Student: What is the starting design, and how does it sit on its target?

Tutor: The target is the single-stranded DNA-binding protein of Ancylothrix sp. D3o, or possibly one domain of it.

Target: MSVNSCLLIGRLGQEPQTKTFAGGSQVTEFSLAVKRLGRETPDWFNIQAWGKTSDIAGKYLRKGSQVAVAGNLKFDQWPDKTTGDTRWKPVVVCNEIELLGNTGSTETSDVSSDDDDDF

Starting binder: SIPASDRRVMLRLARRIVRKSSPAEYRRRYREGERALGVFSPDQARVQREFLRIYRAEYLRKVA

Co-folded model of the target and the binder:
Amino acid sequence: MSVNSCLLIGRLGQEPQTKTFAGGSQVTEFSLAVKRLGRETPDWFNIQAWGKTSDIAGKYLRKGSQVAVAGNLKFDQWPDKTTGDTRWKPVVVCNEIELLGNTGSTETSDVSSDDDDDF
Amino acid sequence: SIPASDRRVMLRLARRIVRKSSPAEYRRRYREGERALGVFSPDQARVQREFLRIYRAEYLRKVA
């Protein structure tokens, strides 16, 4: 599933959740609502950010934050506890992240054209 | 159509990725991006295609 590179621009639907594992590695996970033109409902994507991008996501993203994610699409699978059937979940593993919009520390068009490329 | 603000984000991200891209990484990422177009809805595929166009243009400018 490492054959799909993609860009997503959207907003978080919930607070991000950060998990820490033995050995010190860390992941931050969040759901991203990506607007569909001509449609009323967004597409939802599950994002995993590891290492440095995990730290950025966990520190700066909140419910409603706008973010751009460049990463790789993979499909997680597991057996359903109830039926035993294989379940599938598409997940984007974040390679690059850019903080956008109106709830983080990034300021755009709200103040005299201060455009900060910092994440 | 794709908003100008989104296109600026695409350009900034593309430049950052291009700085880190070897020729092999560029070819791999571009090929994978083209394959991803088939996974997305038509609307999202338009976004992915524009990003790929910008990424290719920035890479070619770097190596020119």

The binder is a three-helix, 64-residue miniprotein with no reliable placement on the target. All structures and outcomes here are computed, not measured.

Student: The first step is Glu32Val in the binder's second helix, with no known contacts to lose. Is binding tightened or loosened?

Tutor: Loosened, by the look of the prediction. Valine suits helices less than glutamate does, but placement stays uncertain, so contacts offer no explanation.

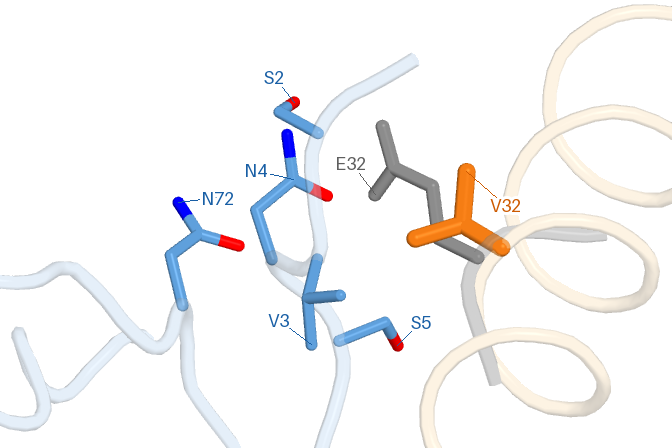
Glu32Val near target Val3, Asn4 and Ser5, with the old side chain gray, the new one orange and target residues blue. Here and below, any dashes link polar atoms that lie close in one sampled model; some don't hold up in repeat predictions, and the text doesn't count them.

Student: Judge Phe51Leu, in the third helix, again without known contacts. Does binding drop?

Tutor: Yes, it is predicted to drop. The binder remains unplaced, though side-chain size or aromatic character may matter here.

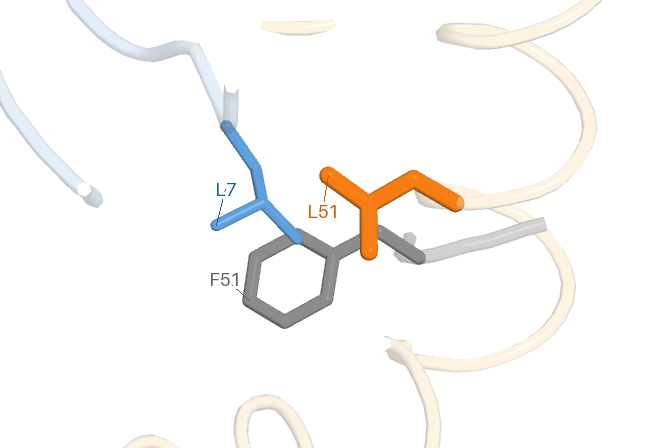
Phe51Leu with target Leu7.

Student: Does Gln44Val, in that same unplaced helix, hurt?

Tutor: Yes, it hurts predicted binding. Valine gives up glutamine's reach and hydrogen bonding, but no dependable pose shows whether that matters.

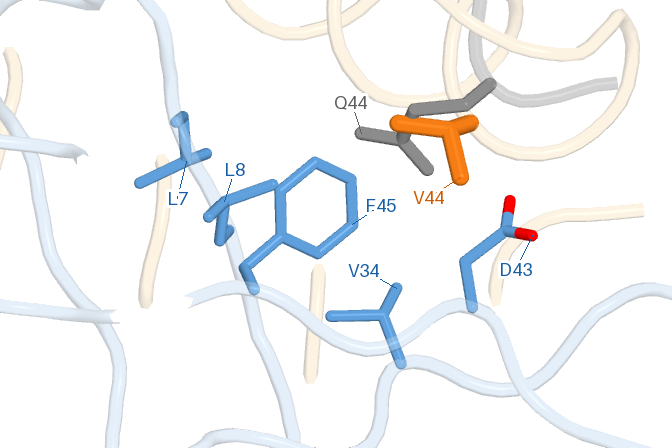
Gln44Val with target Val34, Asp43 and Phe45.

Student: Val39, in the second helix, has no established partner either. What is the net effect of Val39Asn?

Tutor: Essentially none is predicted. The polar replacement leaves the pose unsettled, and the starting design stays the current lead.

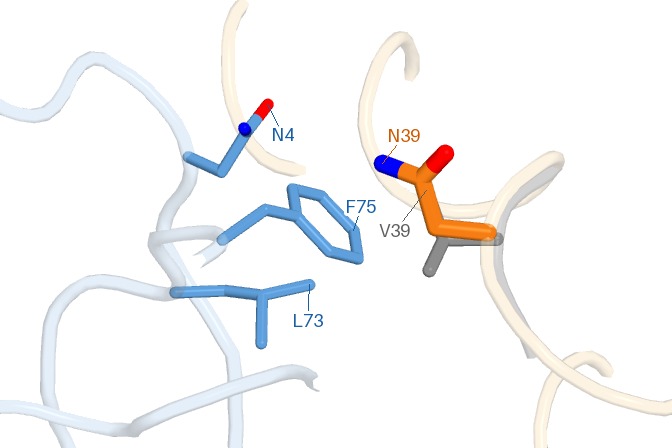
Val39Asn with target Asn4, Leu73 and Phe75.

Student: Arg16Val/Arg35Thr/Gln48Leu changes a residue in each helix, none with known contacts. Tighter or looser?

Tutor: Looser, the prediction suggests. Long polar side chains are lost, but without a trustworthy pose no single mutation can be blamed.

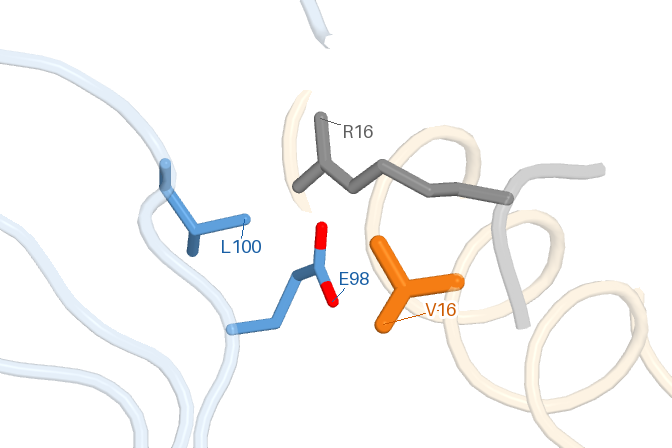
Arg16Val with target Glu98 and Leu100, the old binder laid onto the new pose.

Student: Arg12Asn/Asp43Ala/Gln44Ile alters the first and third helices, still unplaced. Does binding drop?

Tutor: Yes, computed binding drops, with no clear interface to explain it. This set is discarded too.

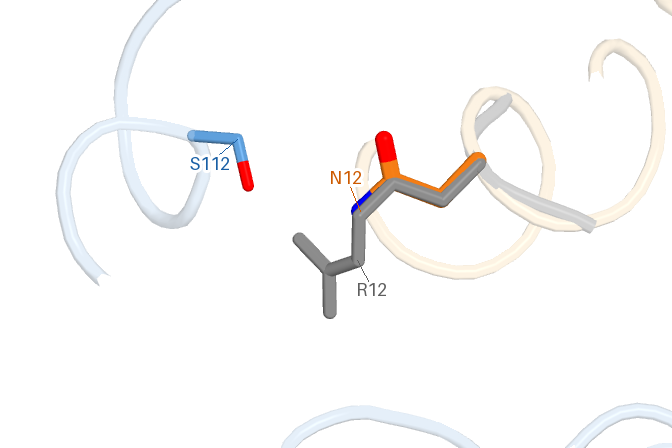
Arg12Asn with target Ser112, the old binder laid onto the new pose.

Student: Phe51 still has no defined partner. Does Phe51Trp hurt?

Tutor: No, it is predicted to help, and becomes the current lead. The binder now settles, with Trp51 against Leu7 on a target strand. The broader ring probably covers this hydrophobic spot better, which fits the loss with smaller leucine.

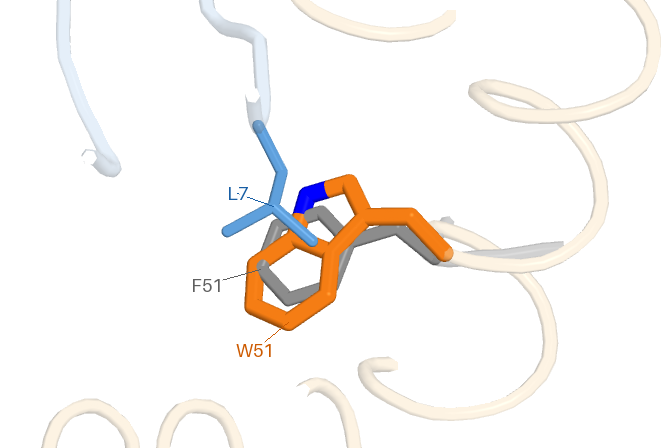
Phe51Trp with target Leu7.

Student: Binder Ser1 grazes target Leu37, while Gln48 rests on target Cys6 and hydrogen-bonds to Leu7's backbone. What is the net effect of Ser1Lys/Gln48Asp?

Tutor: A large predicted loss, and the pose becomes unreliable again. I suspect Asp48, which is shorter, charged and unable to donate a hydrogen bond, though Lys1 may contribute.

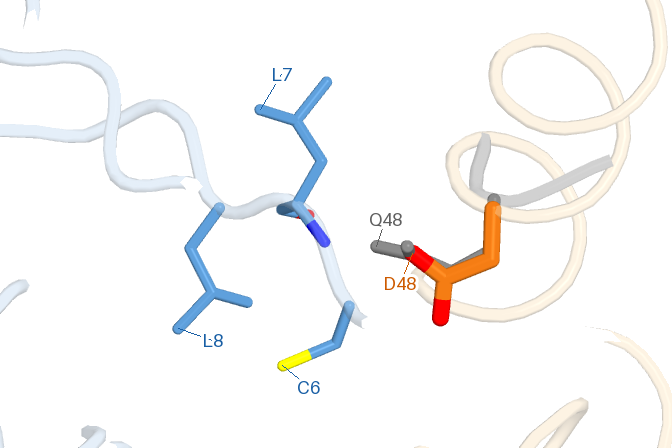
Gln48Asp with target Cys6, Leu7 and Leu8.

Student: In the second helix, Arg29 hydrogen-bonds to target Asn95 and Gly33 brushes target Ser5. Does Arg29Ala/Gly33Ser tighten or loosen binding?

Tutor: It tightens it greatly in the prediction, making a new current lead. Ala29 only skims the target's Val3–Ser5 loop, while Ser33 nestles against Ser5 and hydrogen-bonds to its backbone. Binder Ser41 gains a hydrogen bond to target Asp43, though Ala36 loses its packing on target Asn4. Less bulk and an added hydroxyl may fit this loop better, but their contributions cannot be separated.

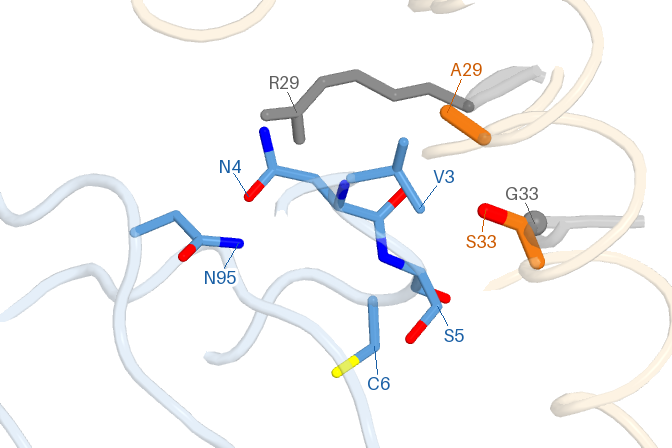
Arg29Ala/Gly33Ser with target Val3, Asn4, Ser5 and Asn95.

Student: Binder Lys20, in a loop, has no lasting contact, and Gln44 lies against target Phe45. With Lys20Arg/Gln44Asn, does binding drop?

Tutor: Yes, it is expected to drop. Arg20 forms a salt bridge with target Glu96, and some packing appears elsewhere, but Asn44 merely grazes Phe45 and its surroundings. The shorter amide may cost more than the rest gains.

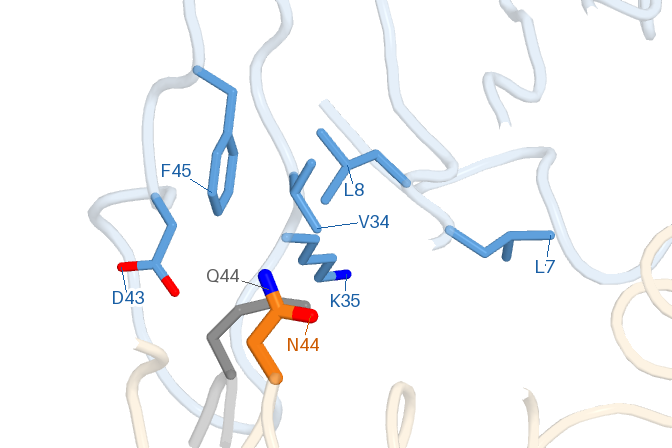
Gln44Asn with target Val34, Asp43 and Phe45.

Student: Ile17, in the first helix, leans on target Glu96. Does Ile17Leu hurt?

Tutor: Yes, it hurts modelled binding. Leu17 still meets Glu96, and binder Leu13, Arg16 and Ala36 gain packing, but Val39 loses target Leu73. The changed branching may shift the binder, although these mixed contacts give no clear cause.

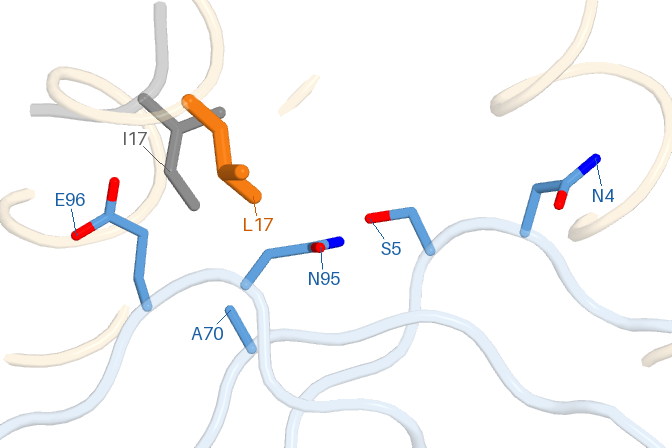
Ile17Leu with target Ala70, Asn95 and Glu96.

Student: What is the net effect of Gln44Asn alone, shortening the residue that lies on target Phe45?

Tutor: A net predicted loss. Asn44 hydrogen-bonds to target Asp43 but no longer packs against Phe45. Glutamine's reach toward that ring seems more valuable, which also fits the paired step.

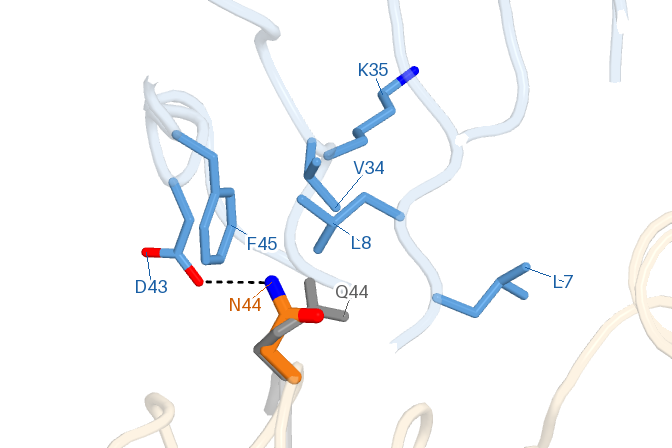
Gln44Asn with target Leu8, Asp43 and Phe45.

Student: Binder Ala4 makes no steady contact, and Trp51 covers target Leu7. Is Ala4Pro/Trp51Phe tighter or looser?

Tutor: Looser, going by the prediction. Pro4 stays clear of the target and Phe51 still reaches Leu7. Given the earlier single mutation at 51, the smaller ring is the likelier cause.

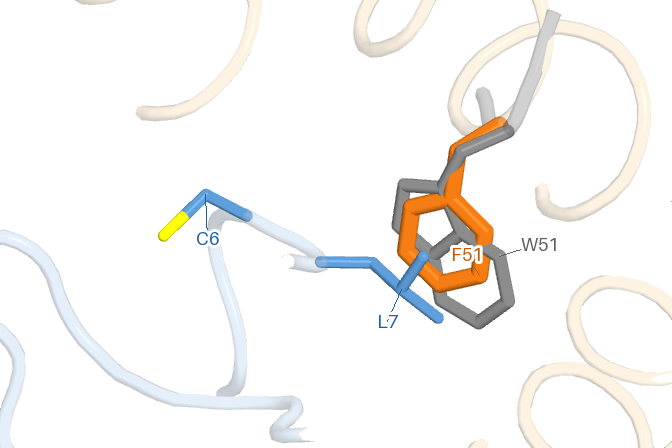
Trp51Phe with target Cys6 and Leu7.

Student: Judge Pro3Asp/Ala29Leu/Ser33Glu. Binder Pro3 has no regular partner, Ala29 skims the target's Val3–Ser5 loop, and Ser33 bonds to Ser5's backbone. Does binding drop?

Tutor: Yes, predicted binding drops sharply. Asp3 finds no partner, Leu29 meets target Val3, and Glu33 loses the hydrogen bond, only brushing Ser5. Despite added packing elsewhere, bulk and charge probably fit poorly beside this loop, though no mutation is isolated.

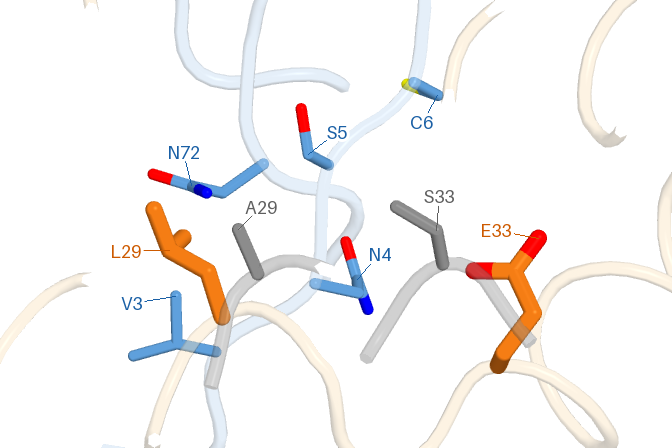
Ala29Leu/Ser33Glu with target Val3, Asn4 and Ser5.

Student: Binder Leu13 lightly touches target Leu7, Ala68, Glu96 and Glu98, and Glu25 grazes target Val3. Does Leu13Arg/Glu25Ser hurt?

Tutor: No, computed binding is essentially unchanged, so the current lead stays. Arg13 packs on Leu7 and forms salt bridges with both glutamates, while Ser25 brushes target Met1. Binder Met10 and Val47 gain packing, but Arg16 and Ile17 lose their hold on Glu96, and Gln48 its packing on Cys6. The gains and losses apparently cancel.

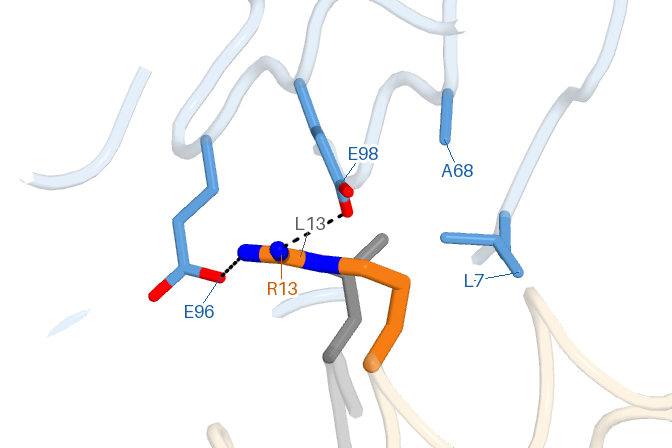
Leu13Arg with target Leu7, Ala68, Glu96 and Glu98.

Student: Binder Ile17 leans on target Glu96, Ser21 has no stable contact, and Ala36 just reaches target Ser5 and Leu73. What is the net effect of Ile17Leu/Ser21Leu/Ala36Ile?

Tutor: A net predicted gain, and all three are kept. Leu17 stays on Glu96, Leu21 finds no steady partner, and Ile36 packs against target Asn4 and Leu73. Binder Leu13, Trp51 and Tyr55 gain packing on target Ala68, Ala70 and Ser5, respectively, while Ser33 loses its packing on Ser5 but keeps the hydrogen bond. Since Ile17Leu alone fared worse, Ile36 filling space beside Leu73 is a plausible, unproven explanation.

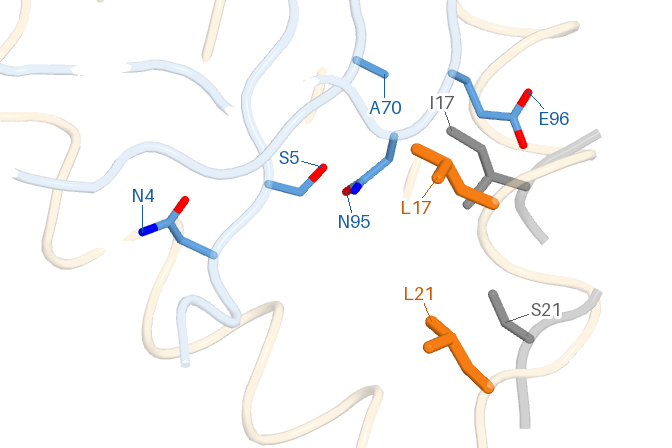
Ile17Leu/Ser21Leu with target Ala70, Asn95 and Glu96.

Student: Which design is best overall?

Tutor: That one, carrying Ile17Leu/Ser21Leu/Arg29Ala/Gly33Ser/Ala36Ile/Phe51Trp. Its modelled interface is confident, and its predicted binding is far better than at the start.

Final binder: SIPASDRRVMLRLARRLVRKLSPAEYRRAYRESERILGVFSPDQARVQREWLRIYRAEYLRKVA

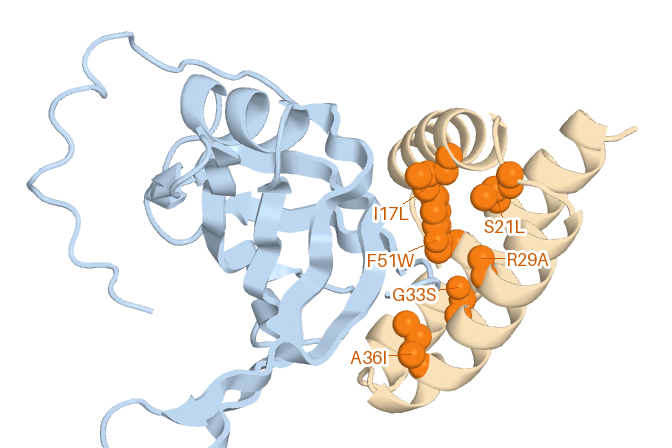
The final complex, with the target pale blue, the binder pale orange and side chains that differ from the start as orange spheres.

Student: So what does this target want from a binder?

Tutor: The predictions favor hydrophobic cover for its strands, with polar partners around the edges. Tryptophan at binder position 51 has the clearest support, packing on target Cys6, Leu7 and Ala70 and hydrogen-bonding to Ser5. The binder's Val9, Met10 and Leu13 extend that cover across target Ile9, Leu100, Leu7 and Ala68, while its Ile36, Val39 and Phe40 gather around target Leu73.

At the edges, they favor small residues at binder positions 29 and 33, with Ser33 and Gln48 hydrogen-bonding to the target's backbone and Ser41 to its Asp43. Binder Arg12 and Arg16 pair with target Glu98 and Glu96, though adding arginines nearby brings no predicted gain in the combinations tried.

They argue against shrinking Trp51 or shortening Gln44 and, less certainly because those mutations come in groups, against acidic residues at 33 or 48 and bulk at 29.